Minibinder mutants against a secreted Flavobacteriaceae protein

A loop isoleucine, with the binder's tryptophan, leucine and glutamate gathered against it, marks this site on the target, a secreted protein from Flavobacteriaceae. The target's strands add an aromatic patch and a cluster of glutamates. All structures and outcomes here come from computation, not from measurement.

Target: MYKKALIFLGLCAAMVSCTSDEENPFLITPTQVGPLKKEVKINQLDSIFQNDSIVRQTSGPDDFRSTDEIKIFGEDGAALMSLEPLQEFDSTSTIGYIRILDARYETKNGLNVNSTFKDIMENYTISRIENTINSAVVFLDEINAYITIDKTQLPSNLRYDTDSKIMASQIPDDAKIKYFMIYWN

Starting minibinder, 91 residues: MIIIKMYKDNNKPPLELYWDKNGLGLKDSYGQESEIDNPEVLALLGPGEKGKLMKKLLEVAKSDLSEEERNKKLEEIRKEFKFDRIEYIKE

Predicted starting complex, target first:
């Protein structure tokens, strides 16, 4: 009786230990967005997100330049993320691009869609900044991510210049993320 | 606002690149907008047909070209990427 109870308690402890690591559904790492791992194939999404709503925005196999996007909504109806396969229209493809939509998704350093540019500068090495029509695109290669900052948040001399290099020192500390993107090549 | 419409089939909705006060966007042949495919990021990160197309389209959209030079470049794009027709609209 007493020895059987000890064995049972040991088994329960091992099971709790395993489940605690798998119960962080919003952790972002270089290879993971919650339950979504870098090696996951499109045809596995239904089982990974079985309690969530998956909406596929597929334009069709015969259309030139069609979009192959998948949007995931939580049980509460919150938009969680949008996905694009690495190989479009291939259910055996891994994932190429992820847009983070929900602020509960955080990196180990606390980076999420509500982070400011100061939060990024303090916790990550910026790999490069690309100047685009409406955005500064800030690359964080150590976590396979890029973020966009709307140029309306930059000093006016940068807002309409698409040719100059944007330096990190020119971006205000309180600048907000517009898009938080993960890219897995 | 600038709109470039690219028709793979004249009887179907076009692929549409547009630039307005809210930014640069891309609509597919079903009229759906991508939440992921930023045309400028595709030009930076997306090798292959999609990236090549976006680089060429953005060059046309951003350039200070005469109407004749613009139309010539759009015809080159039409032939290279095998569209039936390309329209350019500036409002």
């Amino acid at each position: 009786m007493y020895k059987k109870a000890l064995i049972f308690l040991g088994l329960c402890a091992a099971m709790v230990s395993c489940t605690s690591d798998e119960e962080n559904p919003f952790l972002i790492t270089p290879t993971q967005v919650g339950p979504l791992k870098k090696e996951v194939k499109i045809n596995q999404l239904d089982s990974i997100f079985q309690n969530d709503s998956i909406v596929r925005q597929t334009s069709g196999p015969d259309d030139f330049r069609s979009t192959d996007e998948i949007k995931i909504f939580g049980e509460d109806g919150a938009a969680l993320m949008s996905l694009e396969p690495l190989q479009e229209f291939d259910s055996t493809s891994t994932i190429g691009y992820i847009r983070i939509l929900d602020a509960r998704y955080e990196t180990k350093n606390g980076l999420n869609v509500n982070s400011t540019f100061k939060d990024i500068m303090e916790n990550y090495t910026i790999s490069r900044i690309e100047n685009t029509i409406n955005s500064a695109v800030v690359f964080l290669d150590e976590i396979n991510a890029y973020i966009t900052i709307d140029k309306t948040q930059l000093p006016s001399n940068l807002r309409y210049d698409t040719d100059s290099k944007i330096m990190a020192s020119q971006i205000p500390d309180d600048a907000k993320i517009k898009y938080f993107m993960i890219y897995w090549n | 606002m600038i709109i470039i419409k690219m028709y793979k089939d004249n009887n179907k909705p076009p692929l549409e690149l547009y630039w307005d006060k809210n930014g640069l966007g891309l609509k597919d042949s079903y009229g759906q907008e991508s939440e992921i495919d930023n045309p400028e990021v595709l030009a930076l990160l997306g090798p292959g047909e999609k990236g090549k197309l976006m680089k060429k389209l953005l060059e046309v959209a951003k350039s200070d070209l005469s109407e004749e030079e613009r139309n010539k470049k759009l015809e080159e794009i039409r032939k290279e990427f095998k569209f039936d027709r390309i329209e350019y609209i500036k409002e």

Each mutant is made from the running best and compared with it. Mutations are always in the binder.

1. Q: L45, in the binder's first helix, rests against target F139 and Y146. What does L45K do?

A: It is computed to be neutral and is not kept. K45 only grazes target Y97, while binder K50 and L53 pick up target F64. These gains may offset the lost aromatic packing.

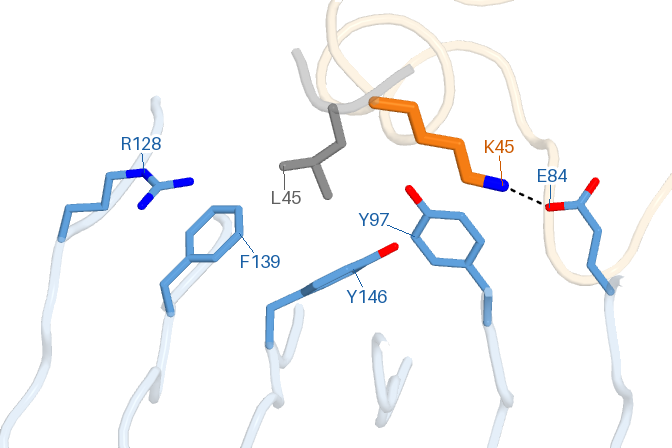
L45K near target Y97, F139 and Y146, with the old side chain gray, the new one orange and target residues blue. Each close-up shows one of several predicted models, with close polar atoms joined by dashes; the discussion ignores those that don't recur across predictions.

2. Q: What if the same leucine, beside target F139 and Y146, becomes aromatic through L45F?

A: The mutant is computed to be strongly unfavorable, and no reliable pose emerges. Since flexible lysine is tolerated, the rigid ring's shape may be the obstacle.

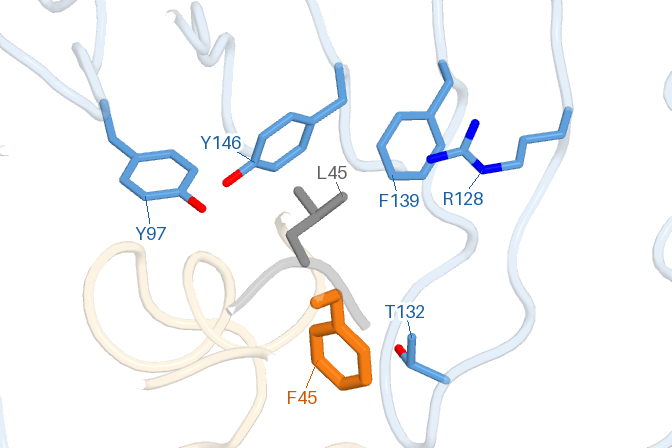
L45F with target Y97, F139 and Y146.

3. Q: Binder loop residue E33 has no steady contact with the target. How does E33Q fare?

A: Removing this charge is computed to be strongly unfavorable, leaving the binder's placement uncertain. The contacts do not explain why.

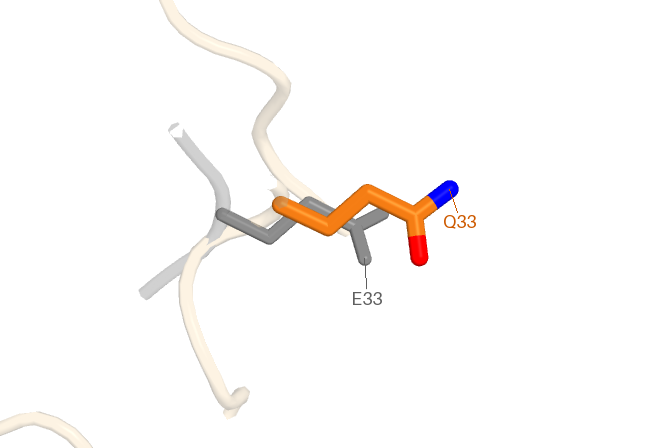
E33Q laid onto the earlier pose, with no target residue close enough to draw.

4. Q: E40, in the first helix, lies against target T132 and I133 and hydrogen-bonds to the I133 backbone. What follows from E40H?

A: Histidine is computed to be highly unfavorable, with no dependable pose. Glutamate probably accepts a hydrogen bond from the backbone NH, in a geometry the ring may not reproduce.

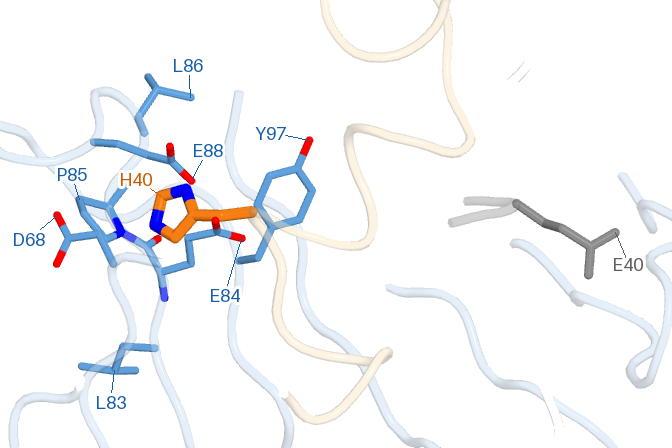
E40H laid onto the earlier pose, with target E84, E88 and Y97.

5. Q: Binder loop residue E35 forms a salt bridge with target K71 and a hydrogen bond with target S82. What is the effect of E35D?

A: It is computed to be unfavorable, and the pose is uncertain. Aspartate keeps the charge but is one carbon shorter, so reach probably matters.

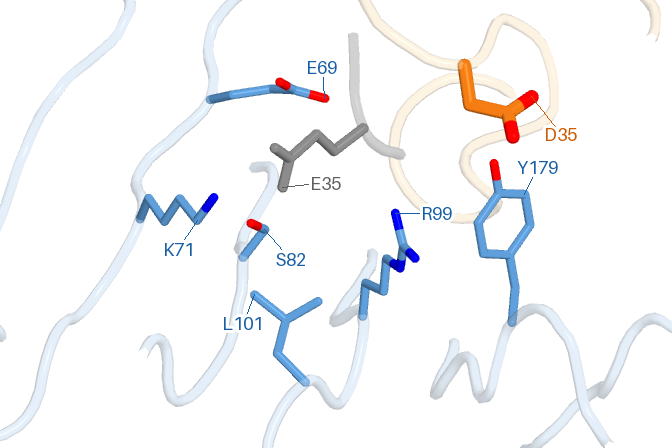
E35D laid onto the earlier pose, with target E69, K71 and S82.

6. Q: G48 sits in a binder loop and makes no lasting target contact. What happens with G48T?

A: The mutation is computed to be favorable and joins the running best. T48 also lacks a steady partner, but binder K50 gains a hydrogen bond to the backbone of target S66. Threonine, less flexible than glycine, may steady the loop leading to K50.

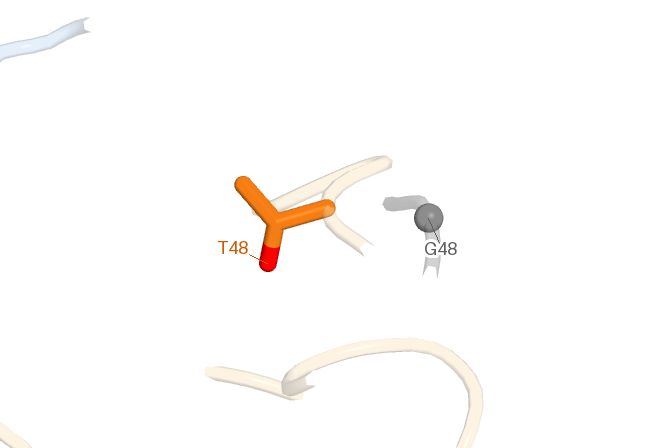
G48T, with no target residue close enough to draw.

7. Q: How does E40L fare in place of the glutamate that touches target T132 and bonds to the I133 backbone?

A: Leucine is computed to be strongly unfavorable, and the binder cannot be placed with confidence. Its side chain cannot hydrogen-bond, suggesting that packing alone is insufficient here.

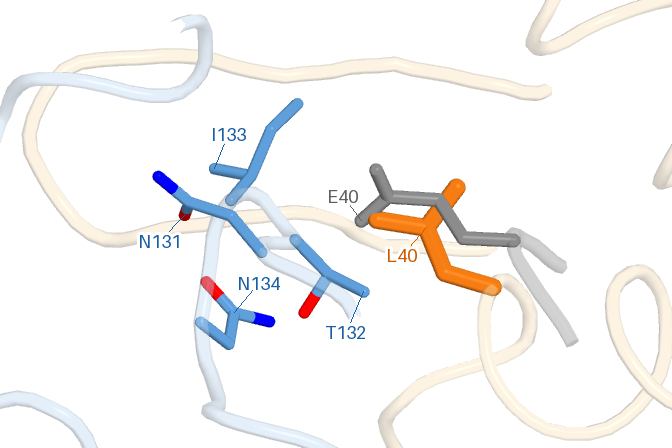
E40L with target T132, I133 and N134.

8. Q: E40R reverses the charge beside target T132 and I133. What is the result?

A: The reversal is computed to be highly unfavorable and yields no trustworthy pose. Arginine donates hydrogen bonds where the target backbone seems to need an acceptor.

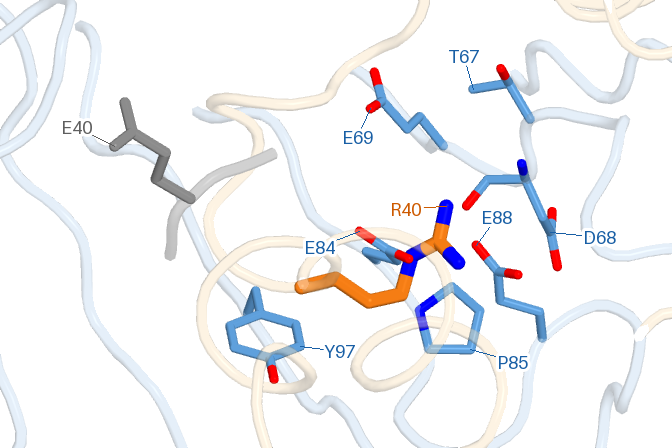
E40R laid onto the earlier pose, with target E69, E84 and E88.

9. Q: L24, in the binder's third strand, touches target I133 and makes a backbone hydrogen bond to target N134. What does L24P change?

A: Proline is computed to be roughly neutral, so L24 stays. P24 just brushes I133, and binder K50 loses its bond to target S66. Possibly in compensation, binder N22 makes a backbone bond to N134 and binder K12 meets target F64.

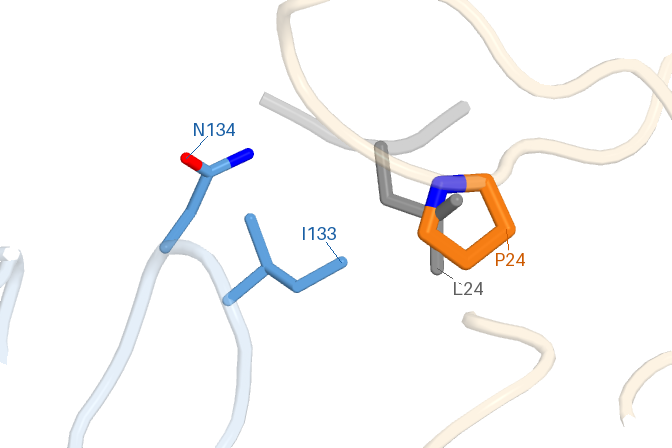
L24P with target I133 and N134.

10. Q: E35 engages target K71 and S82, and its backbone bonds to target E69. How does E35L compare?

A: This mutant is computed to be unfavorable. L35 settles against target E69, S82, L83, E84, Y97, R99 and M181, while binder I36 loses E69, S82 and E84. Binder D37 gains target Y179, and binder T48 gains Y97. Leucine seems to take its neighbor's place, and the new contacts apparently do not repay the lost salt bridge and hydrogen bonds.

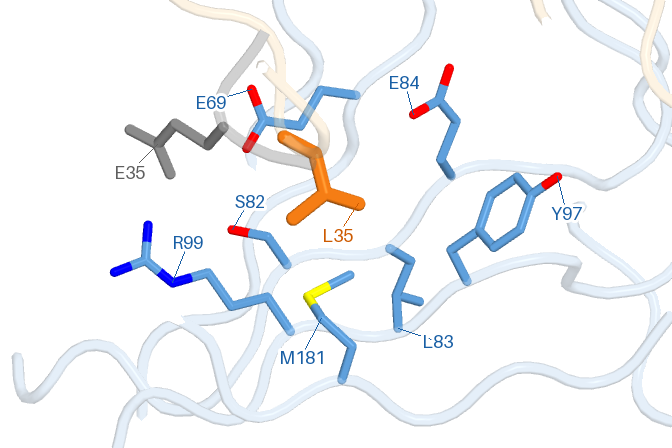
E35L with target E69, S82, E84, Y97 and M181.

11. Q: What does L24K do at the strand position that meets target I133 and N134?

A: Lysine is computed to be strongly unfavorable, with no reliable placement. Nonpolar proline is tolerated, so the cost may come from putting a charge against hydrophobic I133.

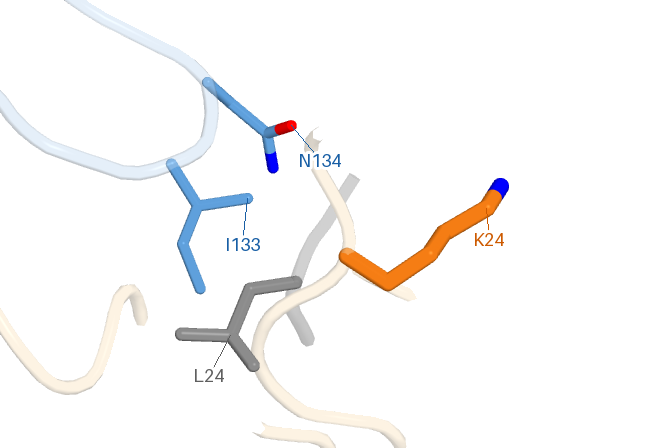
L24K with target I133 and N134.

12. Q: In the running best, loop residue Y30 only skims target S59 and G60. What comes of Y30H?

A: Histidine is computed to be favorable and is carried forward with G48T. H30 lightly touches target F64, binder K12 gains packing there, and binder Q32 loses its hydrogen bond to target Q57. The smaller ring may let the loops settle toward F64.

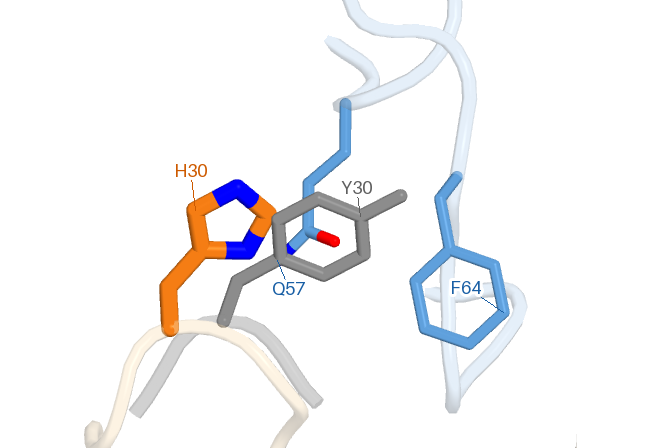
Y30H with target Q57 and F64, the old binder laid onto the new pose.

13. Q: E40N puts an amide where glutamate meets target T132 and the I133 backbone. How does it fare?

A: The amide is computed to be highly unfavorable, leaving the pose unresolved. Asparagine can accept a hydrogen bond, but may lack the necessary reach or charge.

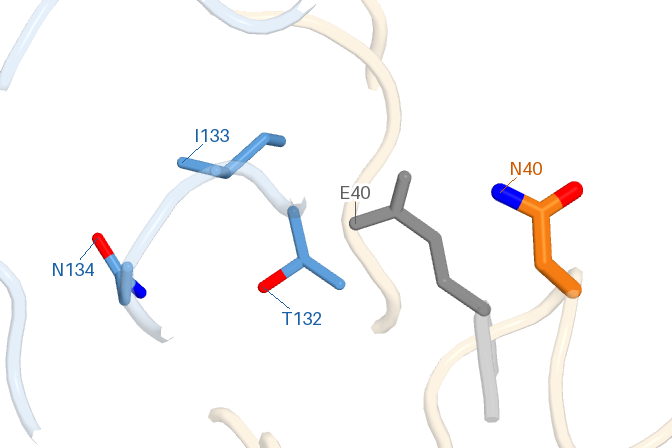
E40N with target T132, I133 and N134.

14. Q: L15, in the binder's second strand, leans on target S66. What is the effect of L15R?

A: Computed to be favorable, it enters the running best. R15 hydrogen-bonds to the S66 backbone and forms a salt bridge with target E88. A long, positive side chain probably suits this polar, acidic spot better than leucine does.

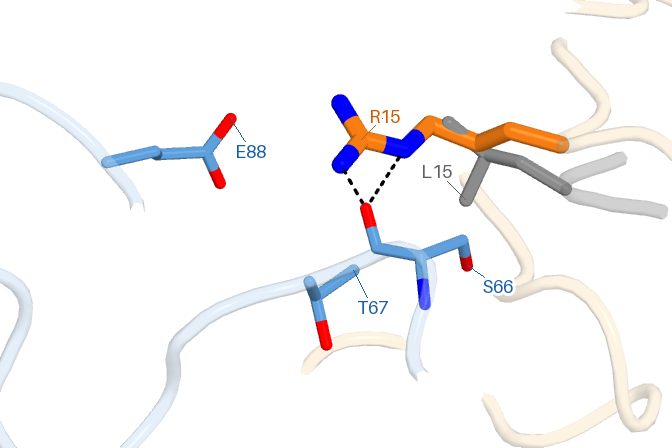
L15R with target S66, T67 and E88.

15. Q: Binder loop residue D37 lies near the like charges of target E69, E84 and E88. What happens with D37K?

A: Despite the apparent charge match, lysine is computed to be strongly unfavorable, and no dependable pose appears. The contacts do not account for this. Aspartate might help shape the loop entering the first helix.

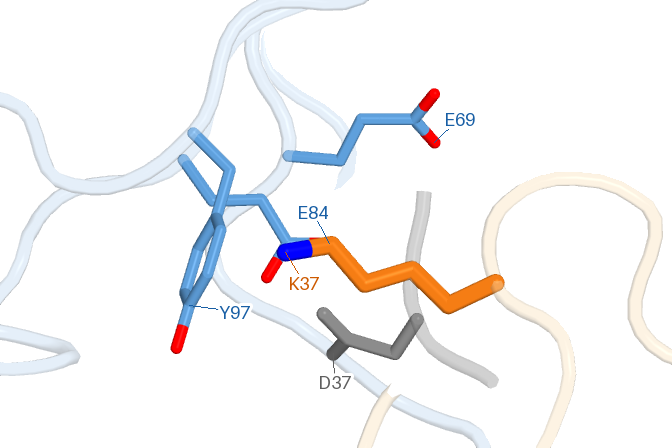
D37K with target E69, E84 and Y97.

16. Q: What does E35F do in place of the glutamate bonded to target K71 and S82 and, through its backbone, to E69 and R99?

A: The ring is computed to be highly unfavorable, with the binder's position uncertain. Together with aspartate and leucine, it suggests that this position needs both negative charge and reach.

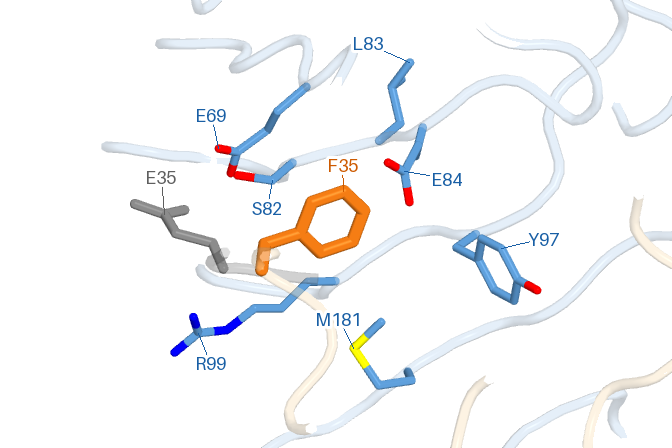
E35F with target E69, S82, Y97 and R99.

17. Q: S34, in the same binder loop, hydrogen-bonds to target E69. How does S34Y compare?

A: Tyrosine is computed to be strongly unfavorable and gives no reliable pose. Its hydroxyl lies much farther from the backbone, so it may miss E69 while the ring crowds the loop.

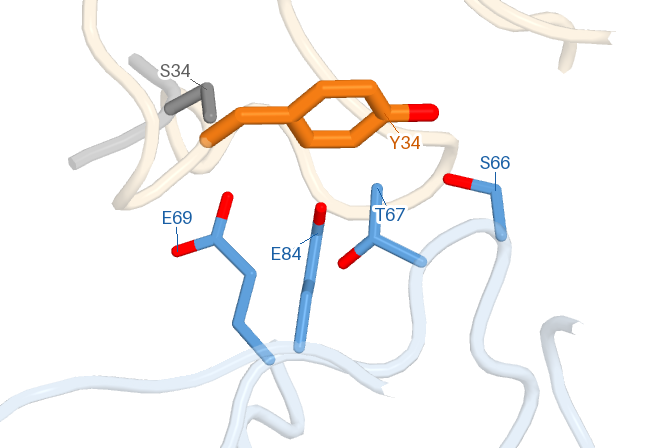
S34Y laid onto the earlier pose, with target S66, T67, E69 and E84.

18. Q: E40T offers a hydroxyl where glutamate contacts target T132 and I133. What is the result?

A: This mutation is computed to be strongly unfavorable, with no clear placement. Threonine is short and uncharged, so it probably cannot reproduce glutamate's bond to the target backbone.

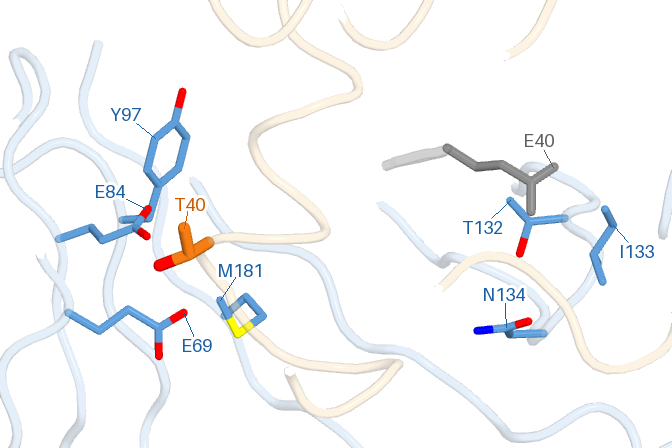
E40T laid onto the earlier pose, with target Y97, T132, I133 and N134.

The best design overall is L15R+Y30H+G48T, which is computed to be strongly favorable relative to the start.

Its sequence: MIIIKMYKDNNKPPRELYWDKNGLGLKDSHGQESEIDNPEVLALLGPTEKGKLMKKLLEVAKSDLSEEERNKKLEEIRKEFKFDRIEYIKE

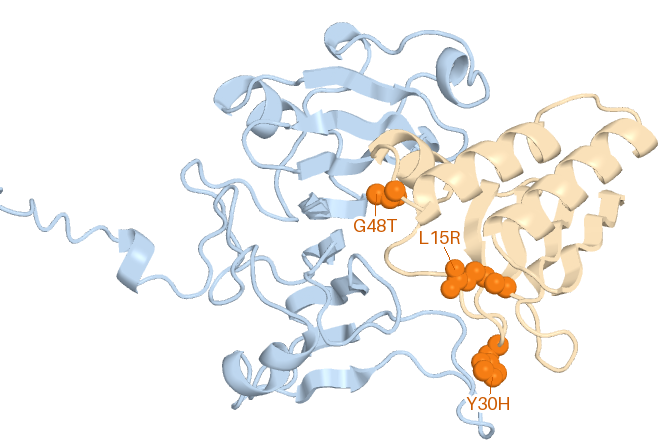
The final complex, with the target pale blue, the binder pale orange and the side chains of L15R+Y30H+G48T as orange spheres.

Against this target, the predictions favor precisely placed polar groups around a hydrophobic center. They favor glutamate at binder position 40 for the target's I133 backbone, glutamate at 35 for target K71 and S82, and a small hydroxyl at 34 for target E69. Target E88 is met by long, positive side chains, binder R15 and K50, with K50 also pairing with target E84.

In the modelled packing, binder W19 and L24 cover target I133, binder I36 lies on target L83 and M181, and binder V41 and L45 meet the patch around target Y146. Of these, only positions 24 and 45 are varied, and no substitute improves on leucine. The predictions also favor histidine at 30 and threonine at 48, probably for indirect effects on neighboring contacts.

For predicted binding, avoid replacing E35 or E40, placing a large ring at 34 or 45, or putting lysine at 24. Keeping E33 and D37 is also favored, although their contacts alone would not suggest it.